The binder covers a surface of Altered inheritance of mitochondria protein 6, from Chitinophagaceae, made up of an exposed loop and neighbouring helices, where aromatic and aliphatic side chains lie among polar ones. All structures and binding effects described here are model predictions, and experiments might show something different.

Target sequence: MNKIVFSLLLLIGTATFAQPKQYTTANAHSHNDYEQPVPLHTAYSEMFGSVEADVFWHNGQLLVAHKAEELRPGRTLEEMYLKPLARLVKKNKGHIYADTSRRLQLMIDLKTNGDTTLRTLVELLQKYPVLTGCSSLQIAISGNRPDVSAFTSYPAYIGFDGELEKEYPAEALSRIVMMSADLKKYTSWSGNGIIPASQWDSLQRAVNHAHALRKPVRFWASPDFTNAWYQLIKLEVDYINTDSIRALAGFLRKLPASSFKNETGYKTYQMEPGWSSFTPGIPPIKAH

Starting minibinder, 84 residues: MFDPDRFLAHLDPEEQDFNFEETFAHYQEMFDFFRRNGVDPRDLGLLPGFEEEFEEQFRAVKELRRQGIDDPEEINRRLRERRR

Predicted complex (target, then binder):
Amino acid sequence: MNKIVFSLLLLIGTATFAQPKQYTTANAHSHNDYEQPVPLHTAYSEMFGSVEADVFWHNGQLLVAHKAEELRPGRTLEEMYLKPLARLVKKNKGHIYADTSRRLQLMIDLKTNGDTTLRTLVELLQKYPVLTGCSSLQIAISGNRPDVSAFTSYPAYIGFDGELEKEYPAEALSRIVMMSADLKKYTSWSGNGIIPASQWDSLQRAVNHAHALRKPVRFWASPDFTNAWYQLIKLEVDYINTDSIRALAGFLRKLPASSFKNETGYKTYQMEPGWSSFTPGIPPIKAH
Amino acid sequence: MFDPDRFLAHLDPEEQDFNFEETFAHYQEMFDFFRRNGVDPRDLGLLPGFEEEFEEQFRAVKELRRQGIDDPEEINRRLRERRR
């Protein structure tokens, strides 16, 4: 009795609140994954932590496209993502990946009315209890989300992408599974060279704030190459946004597992005299 | 891809509170980090010759400073003229 409770508490405590000590493809987000030559399966084969599909409600169907002008019959969320994922979960005996330590987030970016599109998605998902009951799959809603006050009216398997640094009521916060922002809100950095010190400090404060709430962070519109990935990892960004699945996966496999610390040496611009370790002035997590 | 104009952008005194030596130290730190851990920086997907070009630019800046040219805007202009 006590051994089982102790083991469950250890797993929950360490997995839920620990920052990644090692970056892998669990920290990779396939942006607009449906635009890849082989949607879903390339990112899945690299064991990505997150994949994104843009969804339009059109005549009662959920179609996948970047723009309304690109809608095509048959390119549905169901055919491109839900059916293949359901088959994979069945093949893996209830787990999204054969490796039972790995998870997948399916981010669904709503391009049409939030309430209509999300209600249609929930109705569709009733056909897929193998997905909605899969503890290693997280469905996350971005884009035209419903009003914050409505978050808790949707089934518990629906999580929401929150706005970085936005304050949420405690009940809505319980349904937020990550926080995102446009990187350009914080920096004009092109990805080459370094992020200017004041902009770095602003980014680090924003990431630290989300982590104090125990929420992972993703920036969109981020530069998508080696130097940028390295610096975003130094900022402890949780999902690295990419259109280059194989290139990011290759980089992450080469990243030394135990050497990347969220400690002060990478965040303090050690090259400048007088810089100390960046000590976060992060306030304690407050009850709301 | 290495882009000389992007590389030199941090020498522009109007853009940021920035030191070009910070940029060189960053790339040196990144390359040293990977080397210390048994990873050849050339395998990181950077353009061929990037490491060599980085070191050449760093030496050029140090030579300009040795000659008494310390203004980042002037250094930037001199480096652009070399790349023409």

The binder's first helix lies across target Tyr230, with binder His26 and Tyr27 near the target loop at Gly193 and Ile194, and binder Phe33 and Phe34 against target Pro256. Throughout, residues numbered up to 84 are the binder's, and higher numbers are the target's.

## Variant 1: positions 15 and 46

With p.Glu15Gln and p.Leu46Phe, predicted binding improves relative to the starting design. Both positions lie in loops. Glu15 has no stable contact, whereas Gln15 hydrogen-bonds to the backbone of target Ile194 and rests on Pro196, possibly because an amide can donate a hydrogen bond as well as accept one. Phe46 covers target Thr226, as leucine does. Their contributions cannot be separated, and both are carried forward.

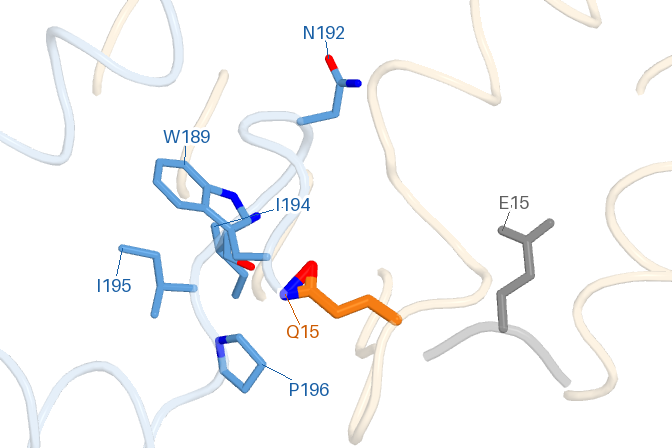
Close-up of p.Glu15Gln, with the old binder overlaid on the new pose, the old side chain gray, the new one orange, and target residues including Ile194 and Pro196 blue. The close-ups each come from a single predicted structure, whose polar contacts are dashed; a bond that most other predictions lack is treated as absent in the text.

## Variant 2: positions 11 and 34

Combining p.Leu11Phe and p.Phe34Tyr likely disfavors complex formation strongly, and neither is kept. Loop residue Leu11 only grazes target Gly193, while Phe34 sits among target Tyr230, Phe251, Leu255 and Pro256. An added hydroxyl may be costly in that nonpolar hollow, but the variant cannot be placed reliably on the target, so the cause is uncertain.

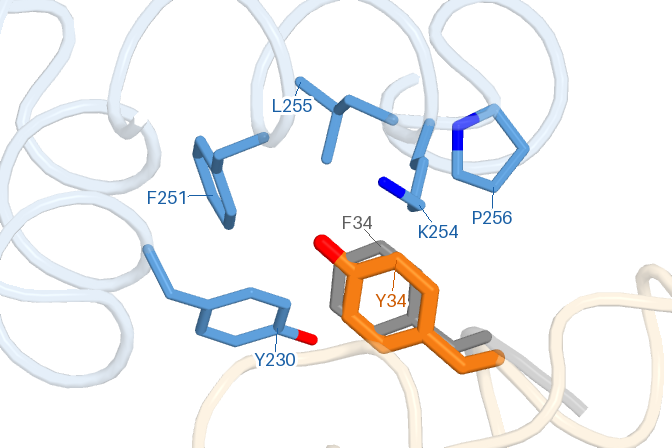
The p.Phe34Tyr site beside target Tyr230, Phe251, Leu255 and Pro256.

## Variant 3: position 76

After p.Asn76Val, the binder is predicted to hold the target much more tightly than the best design so far does. Neither side chain, in the third helix, makes a lasting target contact. Elsewhere, binder Gln16 gains packing with Pro196 and a hydrogen bond to Ser198, Phe33 reaches Thr264, and His10 loses a backbone hydrogen bond with Gly193. An effect through the binder's own fold is plausible, though the contacts do not show how. Val76 is carried forward.

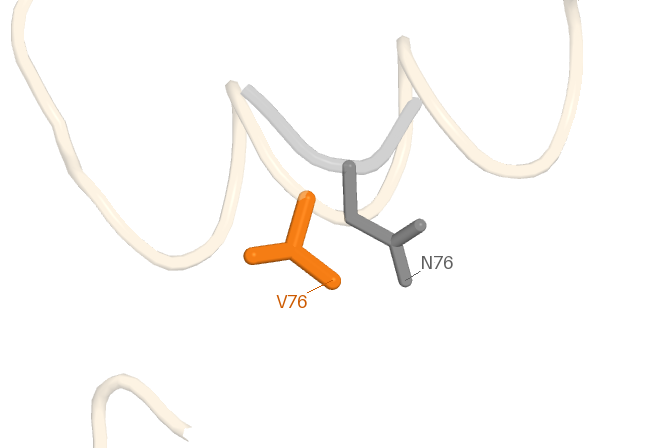
The p.Asn76Val site, with no target residue near enough to draw.

## Variant 4: positions 17 and 34

The complex with p.Asp17Thr and p.Phe34Ile is predicted to be much looser than with the best design so far. Ile34 merely brushes target Pro256, giving up the ring's broad packing, and loop residue 17 loses its faint contacts. The binder shifts: Leu44 meets target Phe251 and Leu255, while Gln15 and Gln16 lose hydrogen bonds. A shorter, branched side chain probably fills the hollow poorly. Both substitutions are dropped.

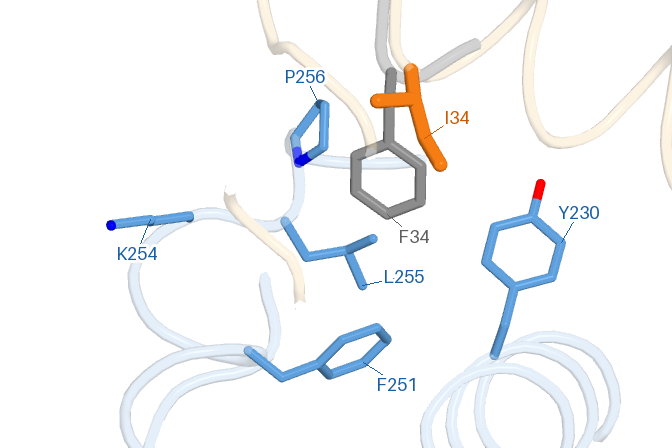
View of p.Phe34Ile with target Tyr230, Phe251, Leu255 and Pro256.

## Variant 5: position 23

Bearing p.Thr23Asn, the binder is expected to bind less strongly. Thr23, in the first helix, lightly touches target Gly193 and Ile194, whereas Asn23 hydrogen-bonds to the Ile194 backbone. Other polar contacts appear too, but binder Gln16 lets go of Pro196, Ser198 and Gln199. That loss may outweigh the gains, and Thr23 stays.

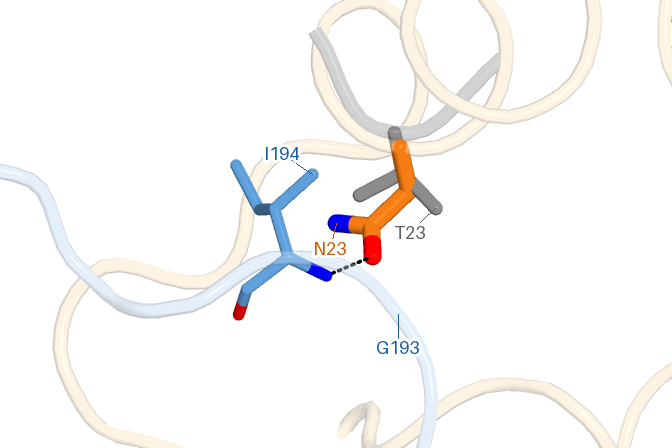
The p.Thr23Asn substitution next to target Gly193 and Ile194.

## Variant 6: positions 10 and 29

For p.His10Thr with p.Glu29Gln, the prediction is weakened binding relative to the best design so far. Thr10 packs against target Asn192, which the loop histidine only skims. In the first helix, however, Gln29 lacks the hydrogen bond from Glu29 to target Tyr230, perhaps because an amide is a weaker acceptor than a carboxylate. Either substitution could be responsible, and neither is retained.

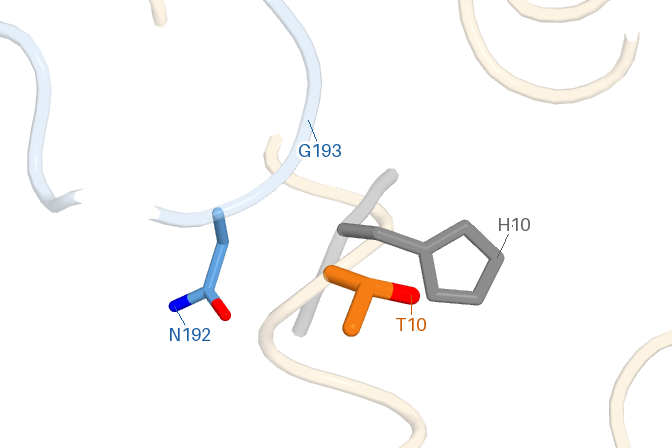
View of p.His10Thr beside target Asn192 and Gly193.

## Variant 7: positions 15 and 37

Together, p.Gln15Ile and p.Asn37Ser are predicted to disfavor complex formation greatly. Ile15 still lies on target Pro196 but has no polar side chain to bond with Ile194. Ser37, in the first helix, keeps target Pro256 yet loses asparagine's hydrogen bonds to Ser259 and Glu263, presumably for lack of reach. The salt bridge from binder Arg36 to Glu263 also disappears. The pair is discarded.

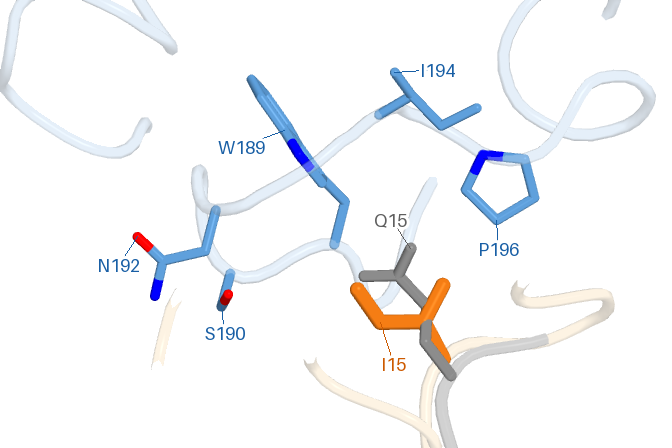
The p.Gln15Ile site with target Trp189, Ile194 and Pro196.

## Variant 8: positions 30, 44 and 46

After p.Met30Leu, p.Leu44Asn and p.Phe46Tyr, the modelled binder holds on far more loosely than the best design so far. Leu30 preserves the helix's contact with target Tyr230 at this position, although Phe34 loses its own. In the following loop, Asn44 bonds to and packs against target Thr226, but leucine's backbone hydrogen bond and Lys254 packing are gone. Tyr46 leaves Thr226 and scarcely reaches Asn227. Several packing losses may add up, and none of the three is kept.

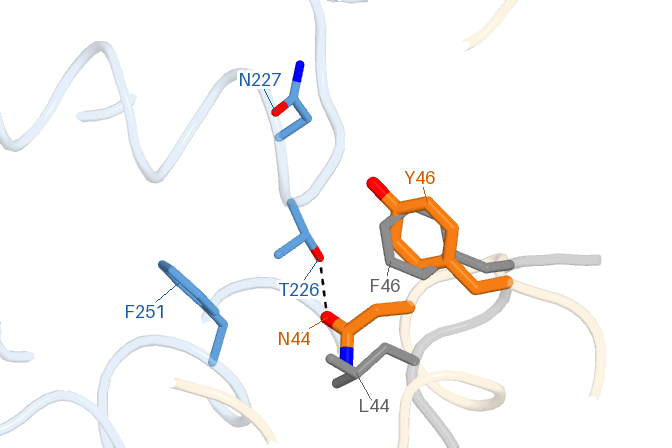
Close-up of p.Leu44Asn and p.Phe46Tyr near target Thr226, Asn227 and Phe251, with the old binder overlaid on the new pose.

## Variant 9: positions 9, 36 and 46

With p.Ala9Ser, p.Arg36Lys and p.Phe46Trp, the complex is predicted to be about as tight as with the best design so far. Loop residue 9 trades packing against target Asn192 for a backbone hydrogen bond, Lys36 loses arginine's salt bridge to Glu263, and Trp46 still covers Thr226. Gains elsewhere, including a salt bridge from binder Glu29 to Lys234, may offset the losses. The substitutions are not adopted.

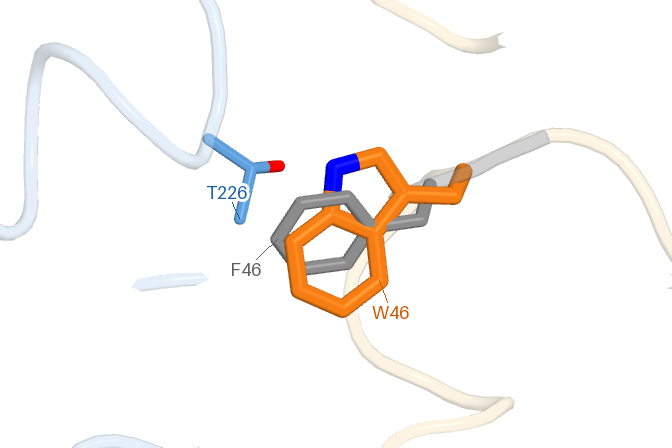
The p.Phe46Trp site at target Thr226, with the old binder overlaid on the new pose.

## Variant 10: positions 23 and 45

Bearing p.Thr23Leu and p.Gly45Asn, the binder is computed to bind much less strongly. Leu23 makes fuller contact with target Gly193, but binder Gln15 and Gln16 come off Pro196, and Gln15 loses its bond to Ile194. As with asparagine, a larger residue at 23 may displace this binder loop. Position 45 remains at the fringe of target Thr226, though replacing a loop glycine could strain the backbone. Both are set aside.

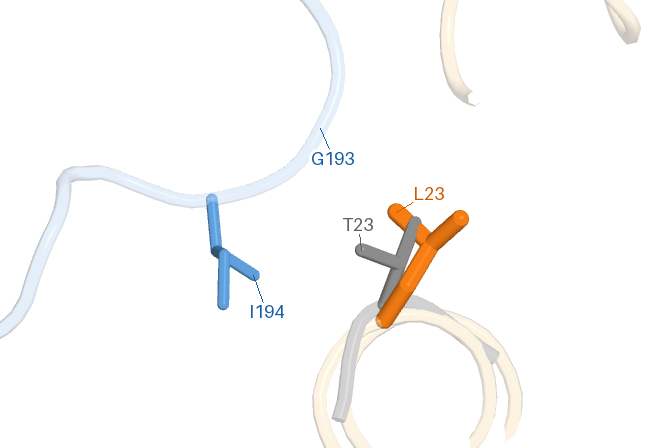
View of p.Thr23Leu with target Gly193 and Ile194.

## Variant 11: positions 17 and 46

With p.Asp17Gly and p.Phe46Tyr, predicted binding weakens relative to the best design so far. Tyr46 keeps target Thr226 and adds packing against Asn227 and a hydrogen bond to its backbone. Gly17 gives up aspartate's marginal contacts, and neighbouring Gln16 detaches from Pro196, Ser198 and Gln199. Glycine may leave the loop too flexible, although its effect is not isolated. Neither goes forward.

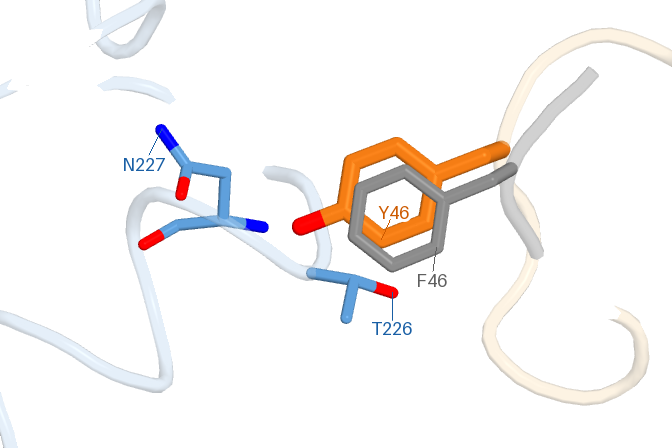
The p.Phe46Tyr substitution beside target Thr226 and Asn227.

## Variant 12: positions 16 and 33

Pairing p.Gln16Leu with p.Phe33Met likely disfavors complex formation. Leu16 cannot reproduce glutamine's hydrogen bonds to target Ser198 and Gln199, and it also leaves Pro196. Met33 contacts target Tyr230, Pro256 and Ser259 but misses Phe260, Glu263 and Thr264, which the broader ring covers. Both losses plausibly matter, so Gln16 and Phe33 remain.

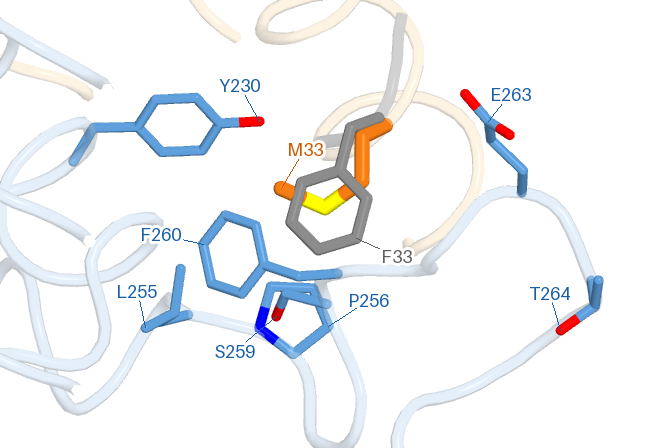
The p.Phe33Met site among target Tyr230, Pro256, Ser259, Phe260, Glu263 and Thr264.

## Variant 13: positions 12, 27 and 28

After p.Asp12Asn, p.Tyr27Phe and p.Gln28Arg, the binder is expected to hold on more tightly than the best design so far. Loop position 12 and helix position 28 have no persistent target contact before or after. Phe27 keeps packing against target Asn227 but loses tyrosine's hydrogen bonds and its Gly193 contact. Binder His10 now settles against Gly193 and Asn227, and Pro4 against Phe225. Removing the hydroxyl may make room for His10, but no single substitution can be credited. All three are carried forward.

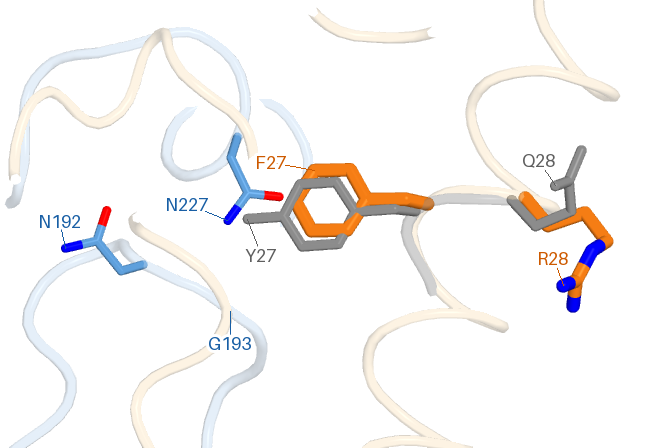
View of p.Tyr27Phe and p.Gln28Arg with target Asn192, Gly193 and Asn227.

## Variant 14: positions 30 and 36

The complex bearing p.Met30His and p.Arg36Lys is predicted to be far looser than with the best design so far. Met30 lies against target Tyr230 and Arg36 pairs with Glu263, but the variant yields no dependable pose for comparison. Since Lys36 is tolerated in variant 9, suspicion falls on the polar, less flexible histidine in a nonpolar contact. Neither is kept.

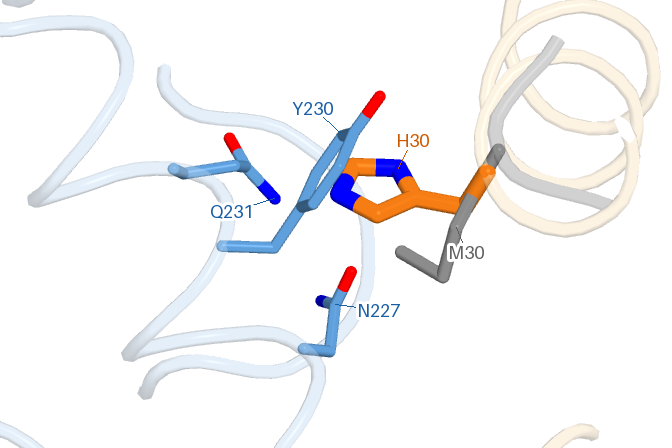
Close-up of p.Met30His near target Asn227, Tyr230 and Gln231, with the variant overlaid on the earlier design's pose.

## The resulting design and what the target favors

Variant 13 is the best overall, with predicted binding far better than at the start and a confidently modelled interface. It carries p.Asp12Asn, p.Glu15Gln, p.Tyr27Phe, p.Gln28Arg, p.Leu46Phe and p.Asn76Val.

Final sequence: MFDPDRFLAHLNPEQQDFNFEETFAHFREMFDFFRRNGVDPRDLGFLPGFEEEFEEQFRAVKELRRQGIDDPEEIVRRLRERRR

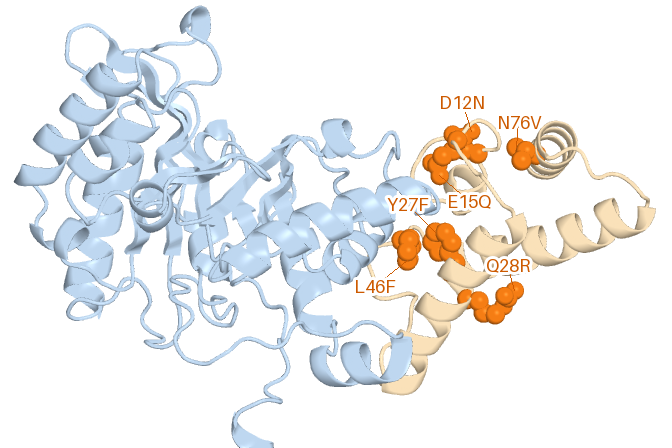
The whole final complex, with the target pale blue, the binder pale orange, and side chains that differ from the start as orange spheres.

The predictions favor a nonpolar helix face over target Tyr230 and Pro256, built from binder Met30, Phe33 and Phe34. Polar side chains flank it: His26, never varied, bonds to target Asn227 and Gln231, Arg36 pairs with Glu263, and Asn37 reaches Ser259 and Glu263. Near target Thr226 and Asn227, they favor Phe27, Leu44 and Phe46, with tryptophan apparently tolerated at 46. Along target Ile194 to Gln199, they favor hydrogen-bonding glutamines at binder positions 15 and 16. Val76, away from the interface, is the only gain traced to one substitution.

Most substitutions come in groups, so the cautions are inferences. The predictions argue against tyrosine or isoleucine at 34, histidine at 30, larger residues at 23, and replacing Asp17 with threonine or glycine. They also suggest that a new local contact is a poor trade when the binder's glutamine loop comes away from the target.